The binder covers a largely helical face of a bacterial four-helix bundle protein, where exposed aromatic and aliphatic side chains lie among polar residues, lysines and arginines. It is an antibody Fv, with heavy-chain CDR3 near the target's C-terminus and light-chain CDR1 reaching the N-terminus.

Target sequence: MLKDLHERVPKFSKQYKYLLGEKMLGCCAECIVLINQISTERENEKRIVYVSEISINISKLLTYVRVANELHQLGKENAYFFLSEKILDILNQTENWKKFLQKR

Starting design: VH: QVQLQQSGAELVRPGTSVKMSCKAAGYTFTDDDMGWIKQRPGHGLEWIGDIDPKNGNTNYNEKFKVKATLTADTSSVTAYMQLSSLTSEDSAIYYCTRIYADLLDYWGQGTLVTVSA VL: DIVMTQSPSSLAMSVGQKVTLSCKSSQSLQSSPLSFGPYAWYQQKPGQSPKMLVYFGIDRDSGVPDRFIGSGSGTDFTLTISSVQAEDLADYFCQQYLKGRYTFGAGTKLELK

The two are predicted to dock like this:
């Protein structure tokens, strides 16, 4: 995901790089920070909070990708389908992770 | 506590069929899919397929789609796997496992099937 | 199907040594640098069913000792045992579970010298 966005965001028009592209990359960066926090966290309740925040960031990213597609910033029509499929897979995985942590 | 109790070992002839059972306890049977795994020495673990006990929907590994038939009976809280047209390659330990949030979190003790002439 | 390739196939170790088991997927399970994803590690002792150790790539299941450490991203995954104990002698399998399709590595046998 981050690689795909790293390649596509520089091709946005100048105005949309700052309004949308940076927000998209920021969601990915925040997920990386949260993963590092989970890796050292032993309390299950705190881990659930961090996983929930990952889900929020991934949901935001999906919304930003949809907006970028509607503003014709993704270039090819199949780019939206490609990115949205990856984001939805990641979102499903994080929701399953959260569900599994909550059974504890 | 989740428990999966599988039926006993089977000694069967080539060309026949065998049906094994997996009785579930300690959770709501219809909430989670039941998966089936084959283990042979030297071949590791192979996913056969899984079944949703609520509606009977199945998801098979293409390799086993003709070989295996998965069913579930909600009244007896039991999942079943039938293997058909048995050959020596079907001699293995077969596990049932609960699929919770896409994870195989509880495993039965396994059913040994030996196909011998 | 996603092929999971494990190495080494067997390994003999002394108690207290650090062990690293490797698994490679035939396609990316997650975008690098994300370290979580739809992959897990299992332990199987002789005569027993497999037991899940690590799930979602990095998270230890309940009751799994801290010495078991999952890591990796993209196509390259490891299970590290920081200080092997006698009870860790078993077969270890990696597994992917992307989109409800499951494939396992061939396993690594860990033996005591």
């Amino acid at each position: 995901m981050l690689k795909d966005l790293h390649e596509r965001v520089p091709k946005f028009s100048k105005q949309y790089k700052y309004l949308l592209g940076e927000k998209m990359l920021g969601c990915c960066a925040e997920c990386i920070v949260l993963i590092n926090q989970i890796s050292t966290e032993r309390e299950n309740e705190k881990r659930i909070v961090y996983v929930s925040e990952i889900s929020i960031n991934i949901s935001k990213l999906l919304t930003y990708v949809r907006v970028a597609n509607e503003l014709h910033q993704l270039g090819k029509e199949n780019a939206y389908f490609f990115l949205s499929e990856k984001i939805l897979d990641i979102l499903n995985q994080t929701e399953n992770w959260k569900k599994f942590l909550q059974k504890r | 506590q989740v428990q999966l109790q599988q039926s006993g070992a089977e000694l069967v002839r080539p060309g026949t069929s065998v049906k094994m059972s997996c009785k579930a306890a300690g959770y709501t049977f219809t909430d989670d899919d039941m998966g089936w795994i084959k283990q042979r020495p030297g071949h590791g673990l192979e996913w056969i397929g899984d079944i949703d006990p609520k509606n009977g929907n199945t998801n098979y590994n293409e390799k086993f789609k003709v070989k295996a038939t998965l069913t579930a009976d909600t009244s007896s809280v039991t999942a079943y796997m039938q293997l058909s047209s048995l050959t020596s390659e079907d001699s293995a330990i077969y596990y049932c496992t609960r699929i919770y949030a896409d994870l195989l979190d509880y495993w039965g003790q396994g059913t040994l099937v030996t196909v011998s002439a | 199907d996603i092929v999971m390739t494990q190495s080494p196939s067997s390994l003999a170790m002394s108690v207290g040594q650090k062990v690293t088991l490797s698994c490679k997927s035939s396609q990316s399970l997650q975008s690098s640098p994300l370290s979580f994803g739809p992959y897990a590690w299992y332990q199987q002792k002789p005569g027993q069913s497999p037991k899940m150790l690590v799930y979602f790539g990095i998270d230890r299941d309940s009751g799994v000792p801290d010495r078991f450490i999952g890591s990796g991203s993209g196509t390259d995954f490891t299970l590290t045992i920081s200080s092997v104990q006698a009870e860790d002698l078993a077969d270890y399998f990696c597994q992917q579970y992307l989109k409800g399709r499951y494939t396992f590595g061939a396993g690594t046998k860990l033996e005591l010298k």

Numbering is sequential along each chain, and residues not labelled heavy-chain or light-chain belong to the target. All structures and binding changes are computed by a model, not measured. Each variant is built on the template, the best design up to that point.

## Variant 1

Heavy-chain Tyr100→Gly/Asp102→Asn/Leu103→Asn comes with light-chain Ser35→Gly. The original tyrosine lies against Lys99, Phe100 and Lys103, the aspartate hydrogen-bonds to Asn96, the leucine meets Phe100, and the serine grazes Ile35.

Were the binder to take on these edits, the predicted result would be a loss of binding. No reliable pose emerges, but removing hydrophobic cover from Phe100 is a plausible cause. The template stands.

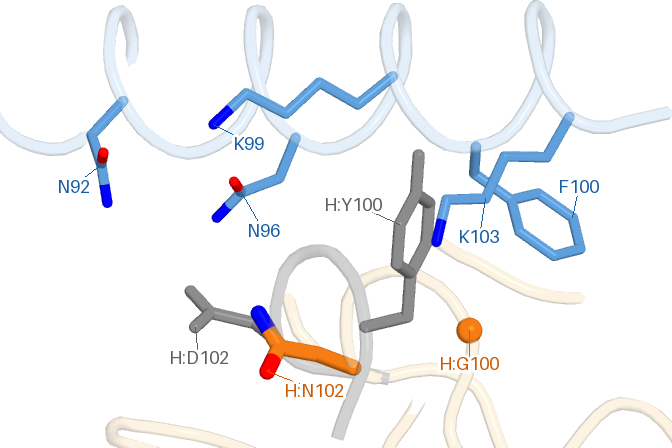
Heavy-chain Tyr100→Gly/Asp102→Asn near Asn96, Phe100 and Lys103, with old side chains gray, new ones orange and target residues blue. Throughout, dashed lines are the polar contacts of just the one model drawn; the text goes by what most predictions agree on, which may be fewer bonds.

## Variant 2

Heavy-chain Tyr100→Ser shrinks the same tyrosine, and light-chain Gln30→Pro replaces a hydrogen-bond partner of Gln93.

In this variant the modelled interaction is weakened, and the edits are dropped. The geometry is uncertain, though serine lacks the ring's surface and proline lacks glutamine's side-chain amide, so either could contribute.

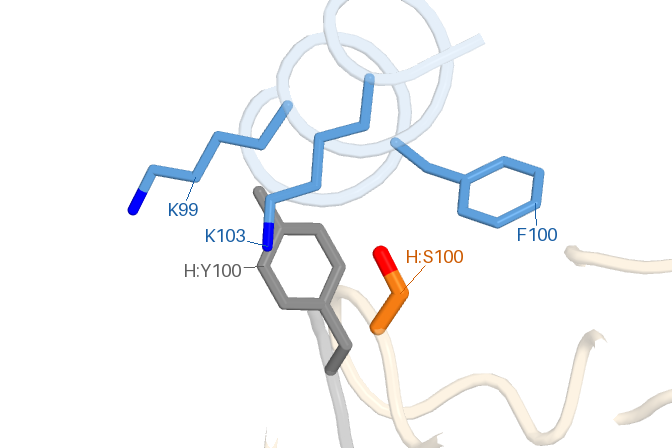
Heavy-chain Tyr100→Ser beside Lys99, Phe100 and Lys103.

## Variant 3

Heavy-chain Leu103→Pro and light-chain Gln30→Glu alter residues touching Phe100 and Gln93, respectively.

One would expect this variant to bind more weakly than the template, which stays. Proline may distort heavy-chain CDR3, but there is no dependable structure to confirm it.

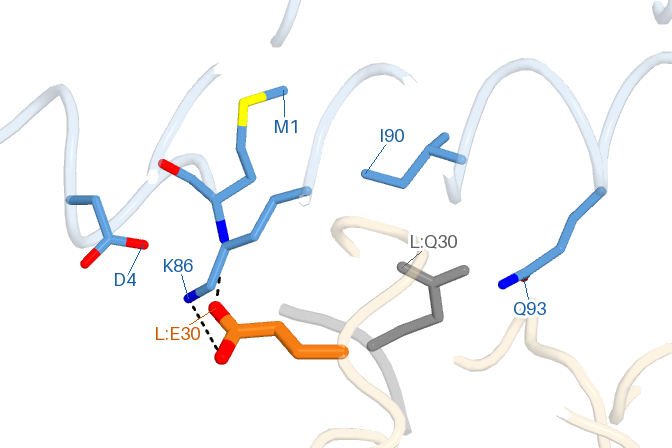
Light-chain Gln30→Glu near Lys86, Ile90 and Gln93.

## Variant 4

Light-chain Pro38→Asn/Lys99→Arg changes a proline resting on Gln93 and a lysine salt-bridged to Asp89.

Predicted binding goes down sharply, and neither edit is kept. The model cannot place the binder confidently. Since arginine preserves the charge, losing proline's restraint on the loop is a reasonable suspect.

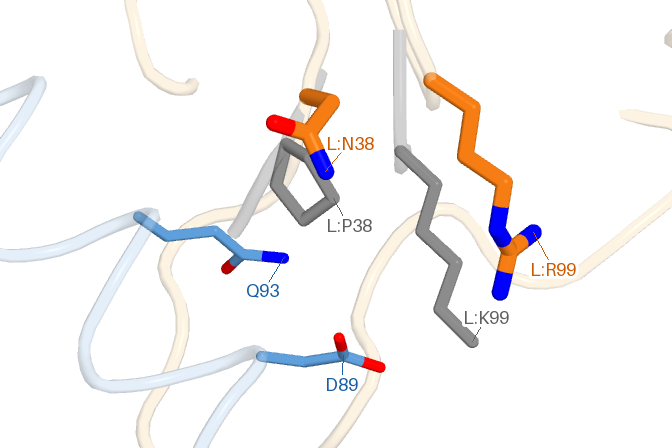
Light-chain Pro38→Asn/Lys99→Arg with Asp89 and Gln93.

## Variant 5

Light-chain Phe36→Trp/Asp59→Glu enlarges both side chains. The phenylalanine sits among Ile35, Ile90, Thr94 and Trp97, while the aspartate pairs with Arg47 and hydrogen-bonds to Trp97.

The modelled complex is likely about as tight as before, so the template is unchanged. Tryptophan loses Thr94, whereas glutamate keeps both polar interactions and also leans on Trp97. Small gains and losses may cancel.

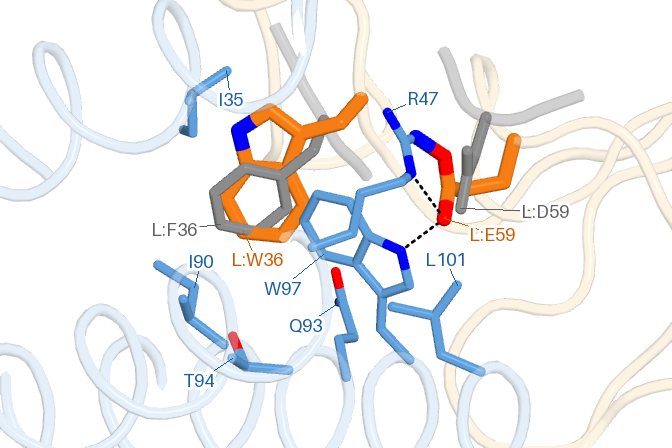
Light-chain Phe36→Trp/Asp59→Glu among Ile35, Arg47, Ile90, Thr94 and Trp97.

## Variant 6

Heavy-chain Ala101→Gly trims a residue touching Asn96, Lys99 and Phe100. Light-chain Ser31→Gly removes a hydrogen-bond partner of the Met1 backbone.

The computed call is far worse, and the variant is set aside. Its binding mode is unresolved; the glycines may both remove contacts and loosen their loops.

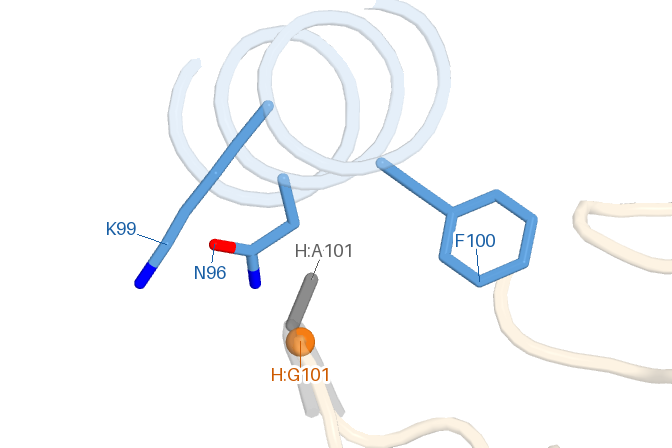
Heavy-chain Ala101→Gly beside Asn96, Lys99 and Phe100.

## Variant 7

Light-chain Pro33→Glu/Phe56→Leu replaces a CDR1 proline against Leu2 and Ile32 and a CDR2 ring against Trp97.

With these edits, the predicted result is an improvement in binding, and this becomes the template. Glutamate hydrogen-bonds to the backbone of Met1 and Leu2, and leucine touches Gln93 and Trp97. A carboxylate plausibly suits the exposed backbone NH groups at the N-terminus, though neither edit is tested alone.

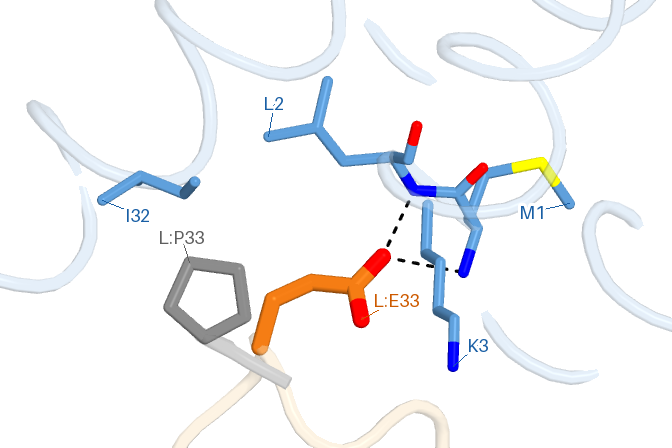
Light-chain Pro33→Glu with Met1, Leu2, Lys3 and Ile32.

## Variant 8

Light-chain Pro38→Ser/Leu56→Phe exchanges the proline on Gln93 and reverts the leucine on Gln93 and Trp97.

Here the computed interaction is greatly weakened, with no trustworthy pose, and the template holds. Both replacements of light-chain Pro38 accompany large losses, suggesting that it shapes CDR1, although each has a companion edit.

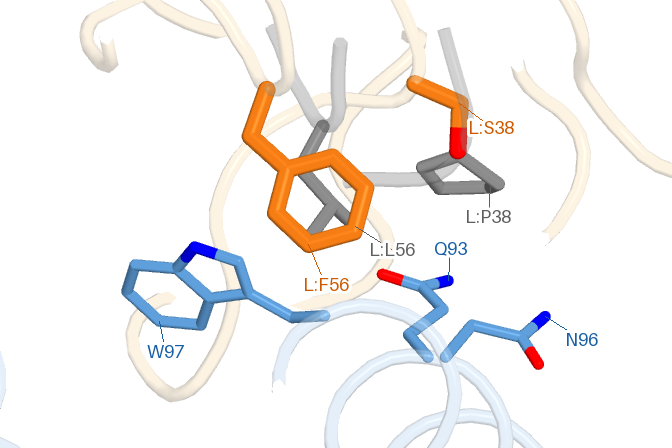
Light-chain Pro38→Ser/Leu56→Phe near Gln93, Asn96 and Trp97.

## Variant 9

Heavy-chain Arg98→Asn/Tyr106→Leu replaces an arginine close to the likewise positive Lys103 and a tyrosine that only brushes that lysine.

One would expect tighter binding than with the template, and both edits carry forward. Neither new residue holds a steady contact, but heavy-chain Asp32 gains a salt bridge to Lys103 and heavy-chain Asp105 gains one to Arg104. Relief of charge repulsion may let these acids engage the basic C-terminus.

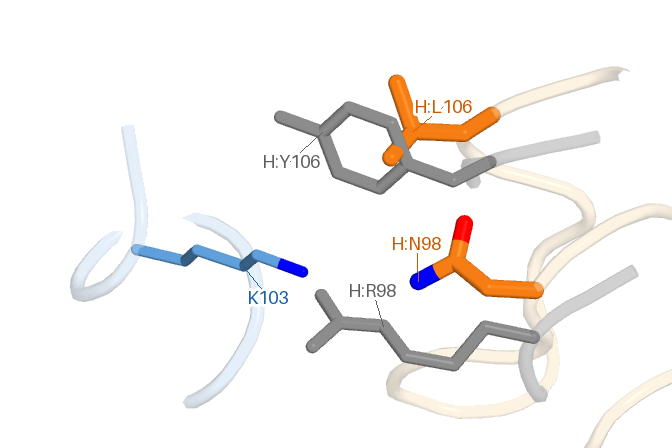
Heavy-chain Arg98→Asn/Tyr106→Leu beside Lys103.

## Variant 10

Heavy-chain Tyr100→Gln is paired with light-chain Leu98→Ile. In this template the tyrosine adds a hydrogen bond to the Lys99 backbone to its earlier packing, and the leucine touches Asp89.

Modelled binding falls steeply, so the edits are discarded. Glutamine reaches Phe100 and Lys103 but loses Lys99, and isoleucine makes no lasting contact. A flexible amide probably substitutes poorly for the broad ring.

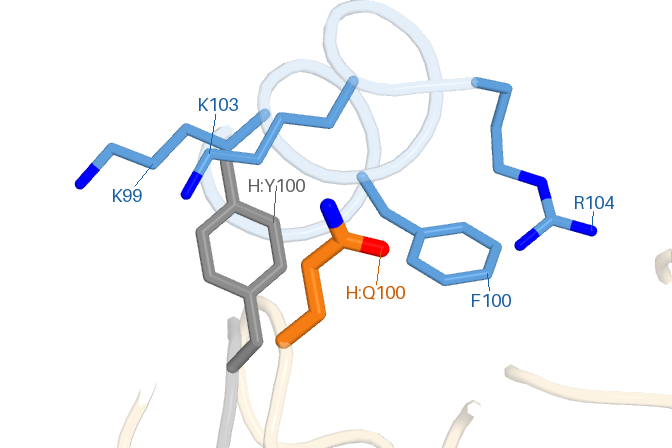
Heavy-chain Tyr100→Gln with Lys99, Phe100, Lys103 and Arg104.

## Variant 11

Heavy-chain Tyr100→Asn changes that tyrosine again, while light-chain Gln30→Tyr replaces a glutamine now resting on Ile90.

The predicted complex is likely much looser, and the template remains. Asparagine also loses Lys99, and the new light-chain tyrosine finds no steady partner. Light-chain contacts with Gln93, Thr94 and Phe100 are lost too, as in variant 10, hinting at a wider shift.

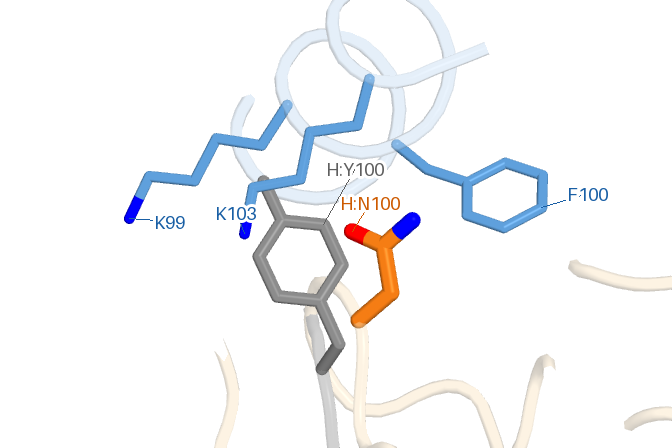
Heavy-chain Tyr100→Asn against Lys99, Phe100 and Lys103.

## Variant 12

Heavy-chain Asp32→Trp and light-chain Glu33→Gln each remove an acid. The aspartate pairs with Lys103, and the glutamate, in this template, simply lies against Leu2.

The model's call is far worse, and both acids stay. Tryptophan touches Lys103 without a salt bridge, while glutamine keeps Leu2 and hydrogen-bonds to the Met1 backbone. Weaker attraction to a basic surface is the likely cost.

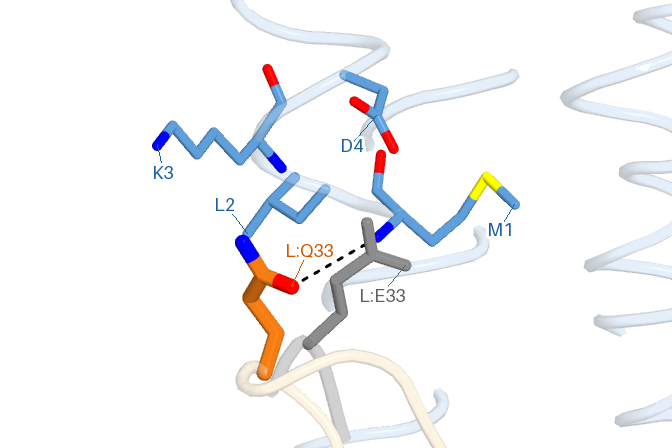
Light-chain Glu33→Gln near Met1, Leu2, Lys3 and Asp4.

## Variant 13

Heavy-chain Tyr100→Ala/Leu103→Ser shortens side chains around Phe100. Light-chain Leu56→Phe/Ser62→Pro changes the leucine on Gln93 and Trp97 and a serine skimming Arg104.

Were the binder to adopt this set, a large loss of binding would be expected, so it is not retained. No pose is well supported, but uncovering Phe100 may again be responsible.

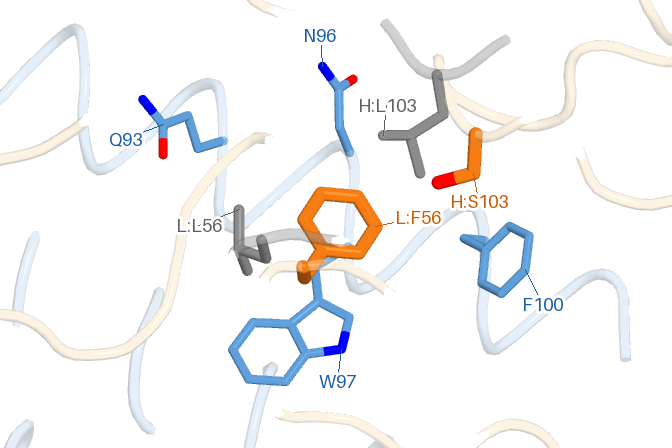
Light-chain Leu56→Phe and heavy-chain Leu103→Ser with Gln93, Asn96, Trp97 and Phe100.

## Variant 14

Heavy-chain Asp52→Asn, at a position with no stable contact, joins light-chain Gln30→Asp/Leu56→Phe/Asp59→Met. The outgoing light-chain glutamine touches Ile90, the leucine meets Gln93 and Trp97, and the aspartate bonds to Arg47 and Trp97.

In this variant the predicted interaction is strengthened, and all its edits enter the template. Light-chain Asp30 forms a salt bridge with Lys86, despite nearby Asp89, and light-chain Phe56 adds Asn96. Light-chain Met59 gives up the polar bonds to lie against Ile38, Arg47, Trp97 and Leu101. Hydrophobic burial may repay the lost salt bridge, but the credit cannot be divided among the edits.

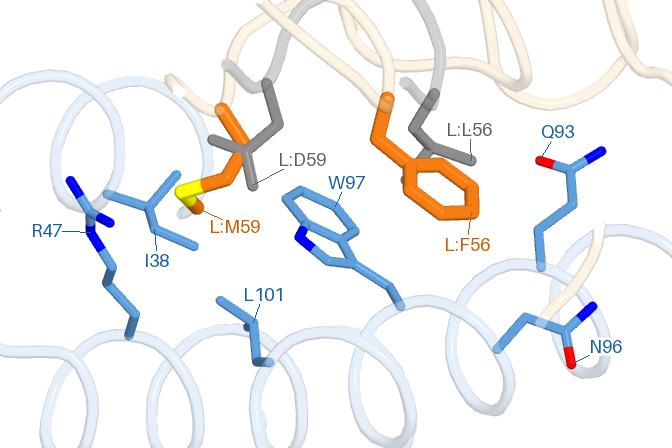
Light-chain Leu56→Phe/Asp59→Met among Ile38, Arg47, Asn96, Trp97 and Leu101.

## Variant 15

Heavy-chain Leu103→Val, at Phe100, accompanies light-chain Glu33→Ile/Phe36→Trp/Leu98→Phe. The glutamate now bonds to the backbone of Met1, Leu2 and Lys3; the phenylalanine contacts Ile35, Ile54, Thr94 and Trp97; and the light-chain leucine grazes Asp89 and Gln93.

Computed binding drops a long way, leaving the template in place. Valine retains Phe100 and light-chain Phe98 stays marginal, but isoleucine loses the backbone bonds and tryptophan trades Ile54 and Thr94 for Ile90 and Gln93. As that tryptophan is tolerated in variant 5, releasing the N-terminus seems the likelier cause.

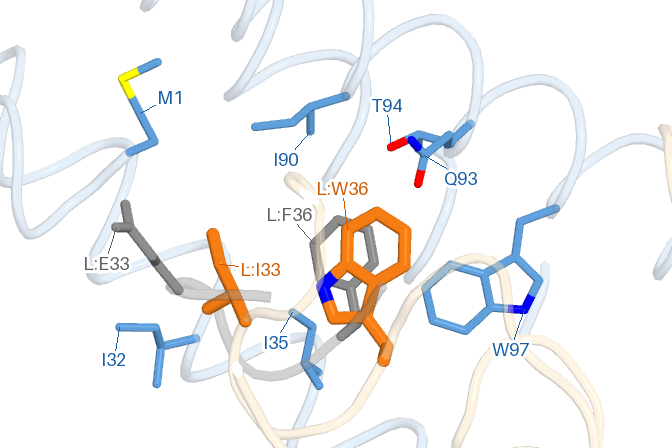
Light-chain Glu33→Ile/Phe36→Trp near Met1, Ile32, Ile35, Ile90 and Trp97.

## Variant 16

Light-chain Phe36→Tyr/Phe56→Leu adds a hydroxyl to the ring beside Ile54 and removes the ring spanning Gln93, Asn96 and Trp97.

The modelled complex is likely far looser, and both phenylalanines are kept. Tyrosine hydrogen-bonds to Thr94 but loses Ile54, while leucine holds only Trp97. The hydroxyl may fit this hydrophobic site poorly; the leucine is harder to blame, given its presence in variant 7.

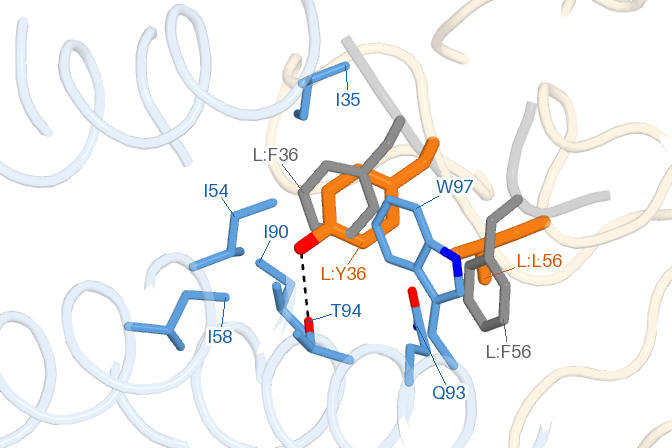
Light-chain Phe36→Tyr/Phe56→Leu with Ile35, Ile54, Thr94 and Trp97.

## Variant 17

Heavy-chain Leu103→Tyr enlarges a neighbour of Phe100, and light-chain Arg60→Thr replaces a residue in faint contact with Ser39 and Arg47.

One would expect this variant to bind about as tightly as the template, which is retained. Tyrosine reaches Asn96, Trp97 and Phe100, and the threonine's backbone hydrogen-bonds to Arg47. Losses elsewhere, including the bond from light-chain Ser31 to Gln93, may offset these gains.

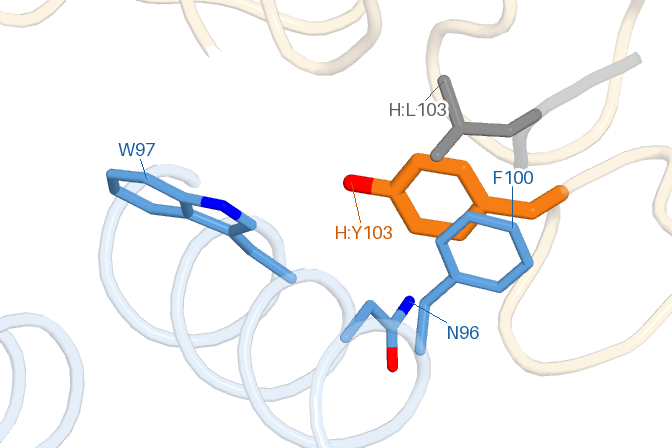
Heavy-chain Leu103→Tyr beside Asn96, Trp97 and Phe100.

## The resulting design

Variant 14 is the best overall, with a confidently modelled interface and predicted binding far better than at the start. It carries heavy-chain Asp52→Asn/Arg98→Asn/Tyr106→Leu and light-chain Gln30→Asp/Pro33→Glu/Asp59→Met.

Final sequence: VH: QVQLQQSGAELVRPGTSVKMSCKAAGYTFTDDDMGWIKQRPGHGLEWIGDINPKNGNTNYNEKFKVKATLTADTSSVTAYMQLSSLTSEDSAIYYCTNIYADLLDLWGQGTLVTVSA VL: DIVMTQSPSSLAMSVGQKVTLSCKSSQSLDSSELSFGPYAWYQQKPGQSPKMLVYFGIMRDSGVPDRFIGSGSGTDFTLTISSVQAEDLADYFCQQYLKGRYTFGAGTKLELK

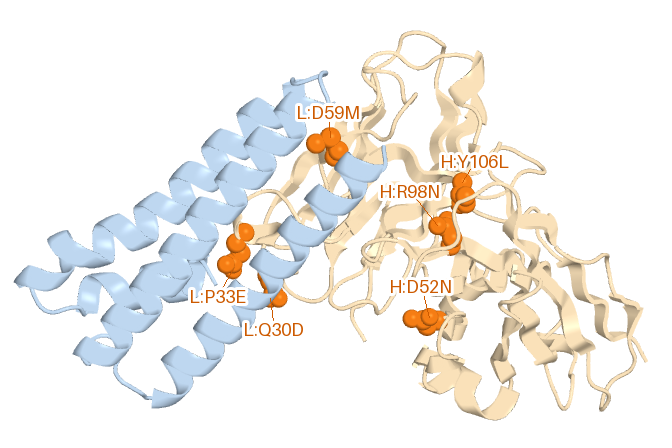
The whole final complex, with the target pale blue, the binder pale orange and side chains that differ from the start as orange spheres.

## What the target wants

The predictions favor hydrophobic cover over Trp97, Phe100 and the neighbouring isoleucines, although every preference is inferred from grouped edits. Around Phe100, they favor heavy-chain Tyr100, whose every replacement accompanies a loss, along with heavy-chain Ala101 and a sizeable side chain, leucine or tyrosine, at heavy-chain position 103. Around Trp97, they favor light-chain Phe36 and Met59, while both leucine and phenylalanine at light-chain position 56 appear in improved designs.

At the edges, the predictions favor acids: light-chain Glu33 at the N-terminal backbone, light-chain Asp30 at Lys86, and heavy-chain Asp32 and Asp105 facing the target's Lys103 and Arg104. They argue against positive charge near Lys103, a hydroxyl on light-chain Phe36, replacing light-chain Pro38, and putting glycine or proline in place of contacting loop residues.